Client: What is the target, and where does the binder sit?

Consultant: It is a DUF433 domain-containing protein from Bacteroidota, possibly just one domain of it. Our nanobody sits across helices and loops that mix charged and aromatic side chains. Every structure and outcome here is a computed prediction, not a measurement.

Client: These are the sequences, each numbered sequentially, without antibody numbering.

Target: MYIYKNIISVEEGKRNGKPCIRDMRITVEDILRWLASGMSFEDIIQDFPELNKEDIVVALEFSANQQKRIFYDVAA

Starting nanobody: QVQLQESGGGLVQPGGSLRLSCAASGDTSGIDEIGWYRQSPGKQRELVATIASDGETNHVYSVKGRFTISRENAKNAWYLQMNSLKPEDTGVYYCHALFDDGTVSWGQGTQVTVSS

Here is the predicted structure of the unmutated complex.
């Protein structure tokens, strides 16, 4: 089931229900951790050439939106 | 840590067949997905086929019906059966593991050359 921009999907049983890119088994969490480890967009795409730059950007946007919601809920 | 080693590459004529093997050493219990990728000279590496931990397989359109990814019952080896080979299938074939924690491992590659 797509939950954000027809790029982020969630499927029961896939990667323990974590948000993934399209129909792939790559999670938003994977992308965040790879970037945090110092990988560039190009490094990530070299490991997964089926990804494009938009996929990575949308994963970052999705993550930023989730931080916004968490902050709002905690402040209430 | 898992180390992946490919084998089974070689020179074949158009229309021929090859079976590639990917052998894993180490703990394979954390592998979420195994994939085969290939790289032709001067081109980027591209996905060929995947097999998920639940047994679901996917093949890219250009190889569908000709290549089949599979897993050995002992779960320490994976195969790519390549039938009806074409010159455009020439390249280095890599085994690739995606782990539950997002770790990625690559094999060293095996050369496949399809030439008359």
């Amino acid at each position: 089931m797509y939950i954000y921009k027809n790029i982020i999907s969630v499927e029961e049983g896939k990667r323990n229900g974590k948000p993934c890119i399209r129909d792939m088994r790559i999670t938003v969490e994977d992308i965040l951790r790879w970037l945090a480890s110092g990988m560039s967009f190009e490094d990530i795409i070299q490991d997964f050439p089926e990804l494009n730059k938009e996929d990575i950007v949308v994963a970052l946007e999705f993550s930023a939106n989730q931080q916004k919601r968490i902050f709002y809920d905690v402040a209430a | 840590q898992v180390q992946l080693q490919e084998s089974g590459g070689g020179l074949v004529q158009p229309g021929g067949s090859l079976r590639l093997s990917c052998a894993a050493s180490g703990d394979t219990s954390g592998i979420d997905e195994i994939g085969w990728y290939r790289q032709s000279p001067g081109k980027q590496r591209e996905l060929v086929a995947t097999i998920a931990s639940d047994g679901e397989t996917n093949h890219v359109y250009s190889v569908k019906g000709r290549f089949t990814i599979s897993r050995e019952n002992a779960k320490n080896a994976w195969y790519l059966q390549m039938n009806s080979l074409k010159p455009e299938d020439t390249g280095v074939y890599y085994c690739h593991a995606l782990f539950d924690d997002g770790t990625v491992s690559w094999g060293q590659g095996t050369q496949v050359t399809v030439s008359s």

The start is our first reference. Rate F99L + D101N in CDR3. Both old residues graze the target's Arg15, and Asp101 also grazes its Asp30.

Consultant: Beneficial, the predictions say, so this becomes the reference. Leu99 still brushes Arg15, and Asn101 only Asp30. Removing a negative charge near Asp30 may help, but such faint contacts explain little.

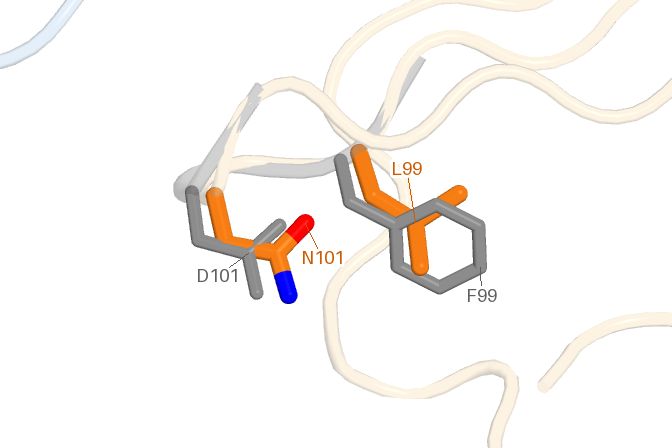
F99L + D101N, with old side chains gray and new ones orange; target residues, blue in close-ups, are too distant to appear here. Throughout, dashed lines are the polar contacts of just the one model drawn; the text follows the consensus of the predictions, so the two can differ.

Client: I'm worried about L99G + V104G. Leu99 brushes the target's Arg15, and Val104 rests against its Asp47 and Phe48. Should I be?

Consultant: Yes, predicted binding is far worse, with no reliable pose. Two glycines probably strip away packing and make CDR3 too floppy.

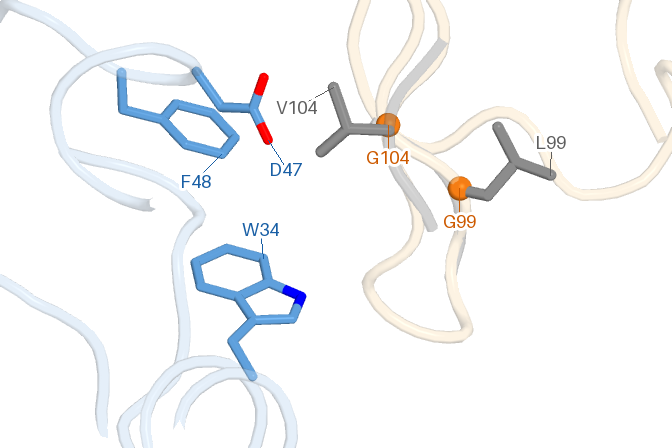
L99G + V104G overlaid on the reference pose, by the target's Trp34, Asp47 and Phe48.

Client: Ala52, in CDR2, lies against the target's Arg25. Does A52L tighten or loosen binding?

Consultant: It loosens greatly in the prediction, and no convincing pose emerges. There is probably too little room for leucine.

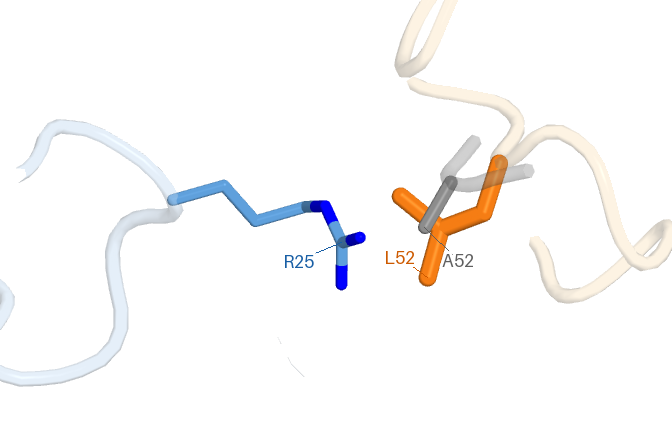
A52L beside the target's Arg25.

Client: Rate G102Y. Gly102 makes a backbone hydrogen bond to the target's Trp34.

Consultant: Very harmful, as modelled. Tyr102 keeps that bond, hydrogen-bonds to the target's Glu29 and Arg33, and packs against Asp30 and Arg33. The binder's Glu33 and Glu56 gain salt bridges to Arg25, but its Asp32 loses both Arg15 and Arg25. The ring may shift the binder at a net cost.

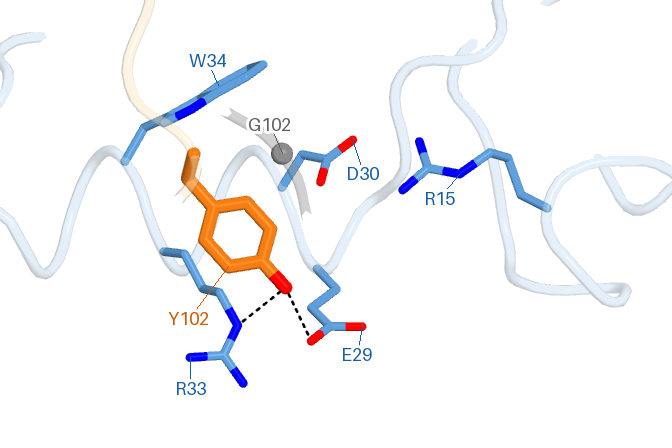
G102Y among the target's Glu29, Asp30, Arg33 and Trp34.

Client: Should D32E + D54Y worry me? Asp32, in CDR1, contacts the target's Arg15 and salt-bridges to Arg25, which Asp54 skims.

Consultant: Yes, binding is predicted to fall sharply, without a dependable pose. Glutamate keeps the charge but may overreach, while tyrosine swaps a charge for bulk. Either could be responsible.

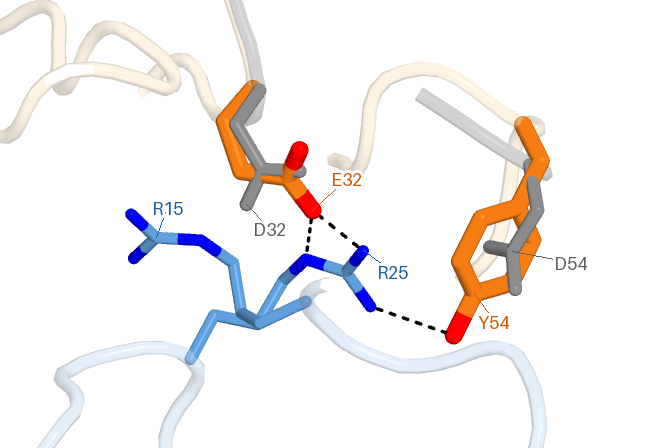
D32E + D54Y near the target's Arg15 and Arg25.

Client: Tighter or looser with N101L + G102K? Asn101 grazes the target's Asp30, and Gly102 bonds to Trp34.

Consultant: Much looser, by the prediction, and the pose is uncertain. Lysine might crowd the site or repel the target's Arg33, though leucine's share is unknown.

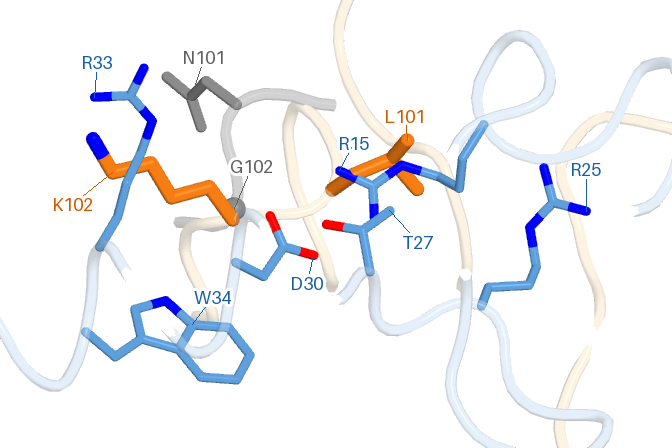
N101L + G102K overlaid on the reference pose, near the target's Asp30, Arg33 and Trp34.

Client: Rate L98F + G102Y. Leu98 leans on the target's Arg25, and Gly102 has its Trp34 bond.

Consultant: Harmful, the modelling suggests. Phe98 moves to the target's Trp34 and Phe48, and Tyr102 repeats its earlier contacts, but the binder's Asp32 and Asp100 let go of Arg15. The drop is smaller than with G102Y alone, so aromatic packing may partly compensate.

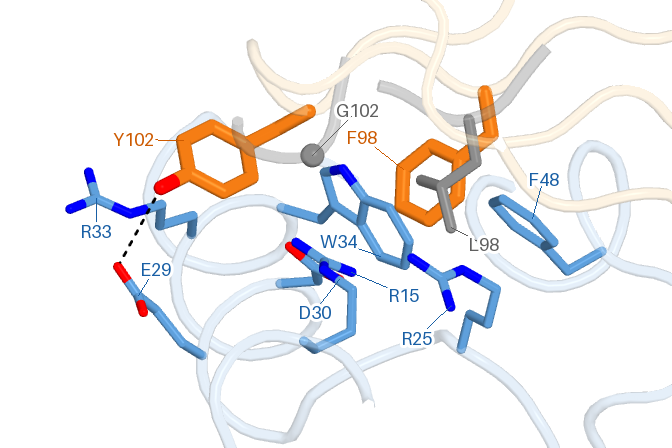
L98F + G102Y with the target's Arg15, Arg25, Arg33, Trp34 and Phe48.

Client: Could E33Q + V104P wreck binding? Glu33 touches the target's Arg25, and Val104 its Asp47 and Phe48.

Consultant: Binding is predicted to worsen. Gln33 keeps the Arg25 contact, but Pro104 merely grazes Trp34, and the binder's His96 loses its hydrogen bond to the Asp47 backbone. I suspect proline distorts CDR3, though it isn't tried alone.

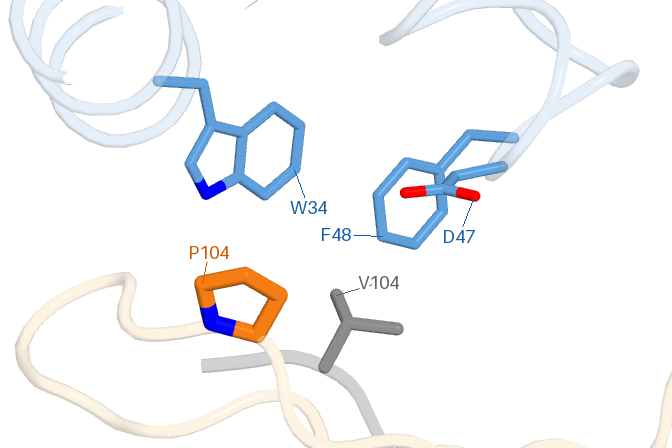
V104P by the target's Trp34, Asp47 and Phe48.

Client: Does D100G + G102F tighten or loosen things? The old residues make backbone bonds to the target's Arg15 and Trp34, respectively.

Consultant: It loosens them severely in the model, leaving no trustworthy pose. Added flexibility at 100 and a ring at 102 could both unsettle those bonds.

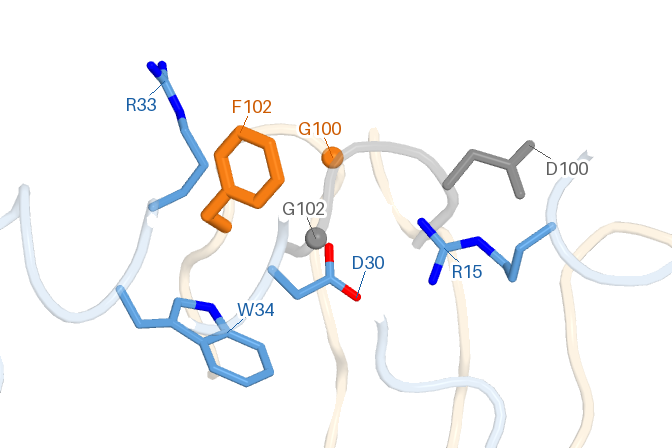
D100G + G102F near the target's Arg15, Asp30, Arg33 and Trp34.

Client: Rate N58K. Asn58, in CDR2, has no consistent target contact.

Consultant: Predicted to be beneficial, and it joins F99L + D101N in the reference. Lys58 salt-bridges to the target's Asp23 and hydrogen-bonds to its backbone. That new anchor apparently outweighs the like charge of the target's nearby Lys14 and the binder's Asp32 slipping off Arg15.

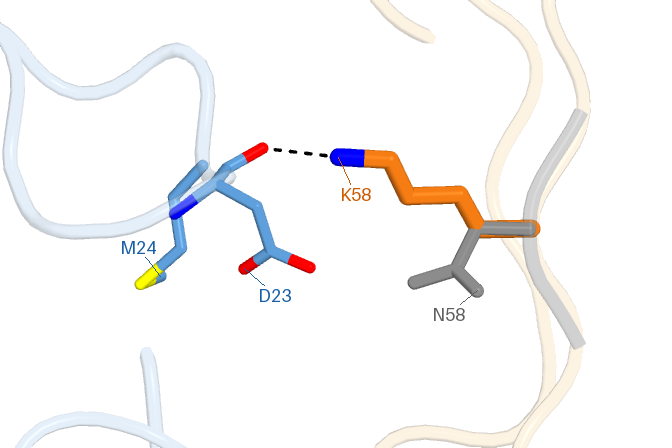
N58K beside the target's Asp23 and Met24.

Client: Should I worry about A52Y, replacing the alanine against the target's Arg25?

Consultant: Yes, expected binding is far weaker, with no settled pose. Tyrosine can stack on arginine, but like leucine it seems too large here.

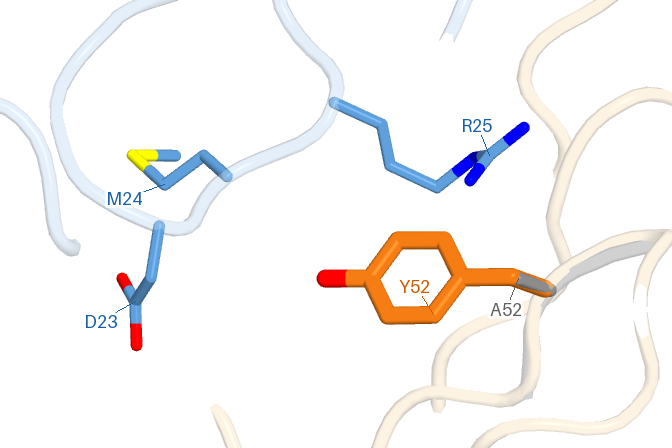
A52Y overlaid on the reference pose, by the target's Asp23, Met24 and Arg25.

Client: Tightened or loosened with G102E, at the glycine bonded to the target's Trp34?

Consultant: Loosened, in the prediction. The binder docks differently, with Glu102 just brushing the target's Arg33. A long acidic side chain may fit poorly near Asp30.

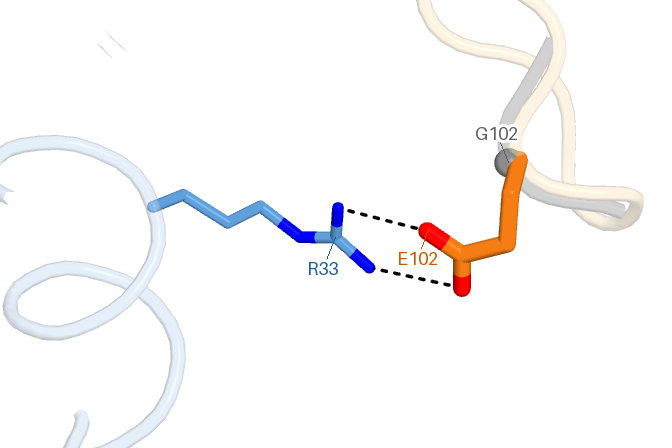
G102E by the target's Arg33, with the reference binder overlaid on the variant's pose.

Client: Rate E33P + D100A. Glu33 meets the target's Arg25, and Asp100's backbone bonds to Arg15.

Consultant: Strongly harmful, as computed. Both contacts survive, and the binder's Leu98 trades Arg25 for Trp34, so contacts don't explain the loss. Proline strain or the removal of two acids facing arginines might.

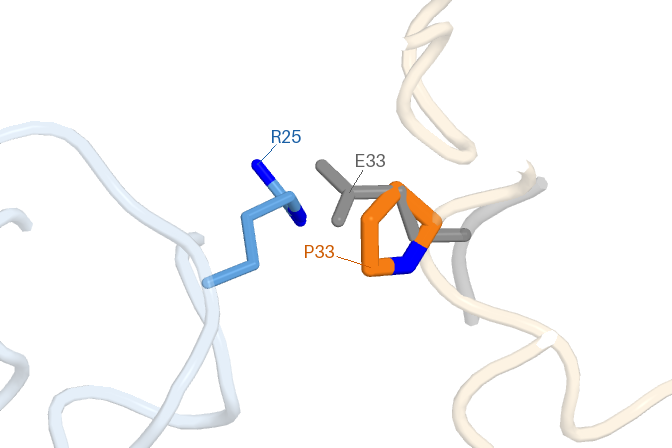
E33P next to the target's Arg25.

Client: Is V104L a worry? Val104 sits on the target's Asp47 and Phe48.

Consultant: Yes, predicted binding declines. Leu104 reaches Trp34 and keeps Phe48, but leaves Asp47. The binder's His96 loses its Asp47 bond, and Leu98 loses Phe48. The longer side chain probably displaces its neighbours.

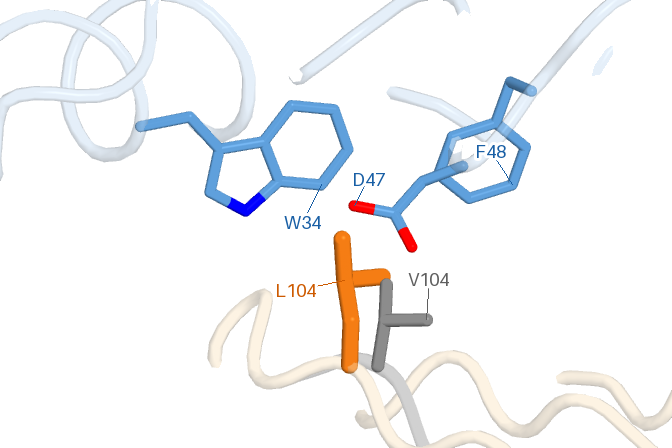
V104L among the target's Trp34, Asp47 and Phe48.

Client: Does A52S + L98P tighten or loosen binding? Both old residues touch the target's Arg25, and Leu98 also its Phe48.

Consultant: The model loosens it drastically and changes the pose. Ser52 now hydrogen-bonds to the target's Arg15, and Pro98 meets Arg33. Proline may reshape CDR3, but serine's role can't be separated.

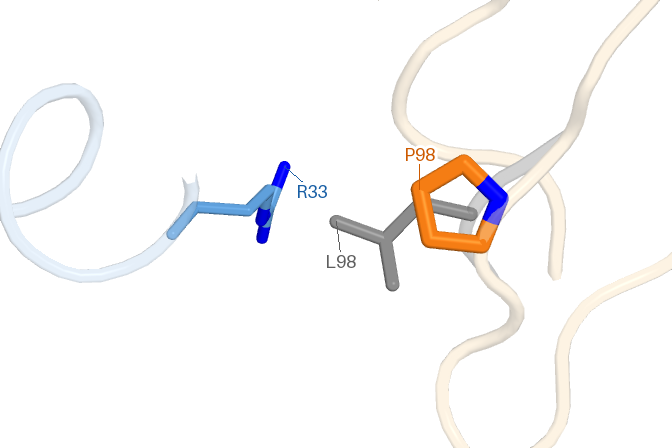
L98P by the target's Arg33, with the reference binder overlaid on the variant's pose.

Client: Rate H96W. His96 bonds to the target's Asp47 backbone and packs against Phe48.

Consultant: Very harmful, by prediction. Trp96 keeps Phe48 but loses the bond. Despite new contacts elsewhere, the framework's Tyr37 and Leu47 stop packing against the target's Pro49 and Glu50, respectively. The larger ring may pry that edge open.

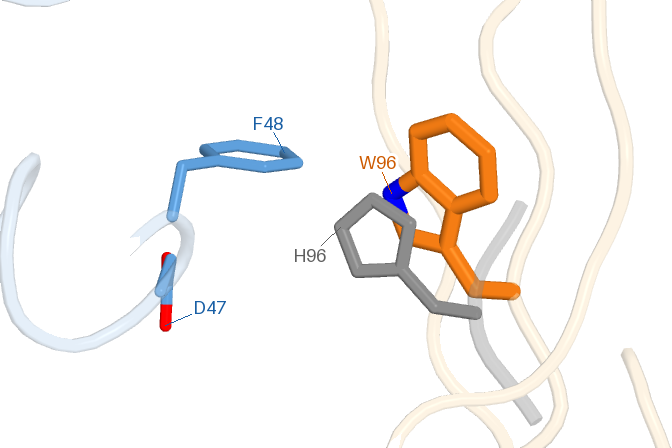
H96W with the target's Asp47 and Phe48.

Client: Should E33Q + G102S worry me? Glu33 touches the target's Arg25, and Gly102 bonds to Trp34.

Consultant: No, it is predicted to enhance binding, and both edits stay. Gln33 holds Arg25. Ser102 keeps the Trp34 bond, hydrogen-bonds to Asp30, and nestles against Asp30 and Arg33. The binder's Asp32 regains Arg15, while Val104 and Leu98 gain Trp34, the latter leaving Arg25. A small hydroxyl side chain plausibly fits where larger ones don't, though neither edit is isolated.

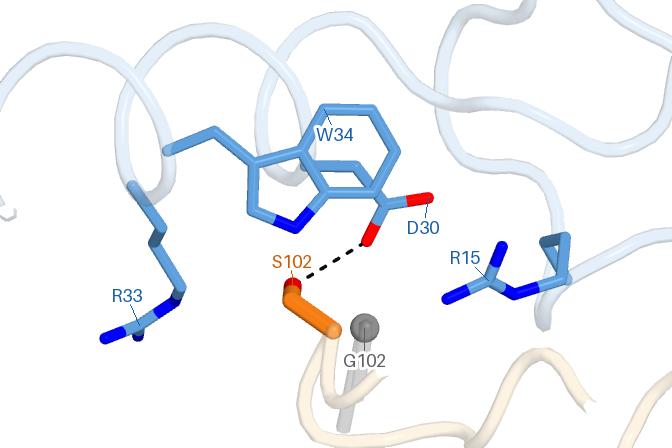
G102S among the target's Arg15, Asp30, Arg33 and Trp34.

Client: Which design is best overall?

Consultant: That one, carrying E33Q + N58K + F99L + D101N + G102S. Its predicted binding is far better than the start's, with a confidently modelled interface.

Final nanobody: QVQLQESGGGLVQPGGSLRLSCAASGDTSGIDQIGWYRQSPGKQRELVATIASDGETKHVYSVKGRFTISRENAKNAWYLQMNSLKPEDTGVYYCHALLDNSTVSWGQGTQVTVSS

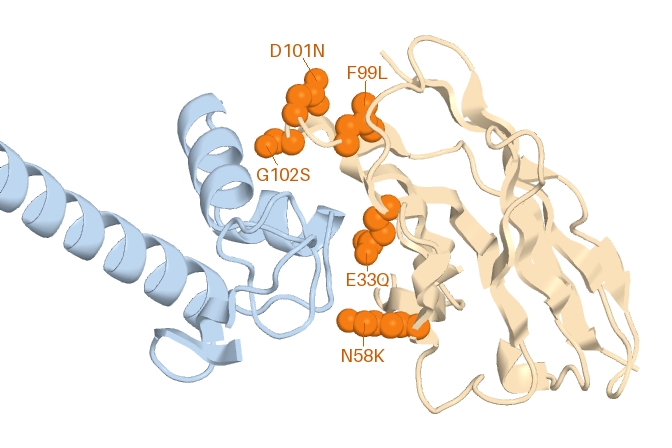
The final complex, target pale blue and binder pale orange, with side chains that differ from the start as orange spheres.

Client: So what does this target want?

Consultant: The predictions favor complementary charges and closely fitted side chains. On the binder, that means acidic Asp32 facing the target's Arg15 and Arg25, basic Lys58 reaching Asp23, and small Ala52 and polar Gln33 against Arg25.

In CDR3, they favor Leu98 and Val104 on the target's Trp34 and Phe48, His96 bonded to the Asp47 backbone, Asp100's backbone on Arg15, and a small residue such as serine at 102. Leu99 and neutral Asn101 suit the fringe. The framework's Tyr37, Leu47 and Trp106, never varied, cover the target's Asp47, Pro49 and Glu50.

They disfavor extra bulk at binder positions 52, 96, 102 and 104, and charge at 102. Variants that add glycine or proline to the loops also fare poorly, though always alongside a second edit.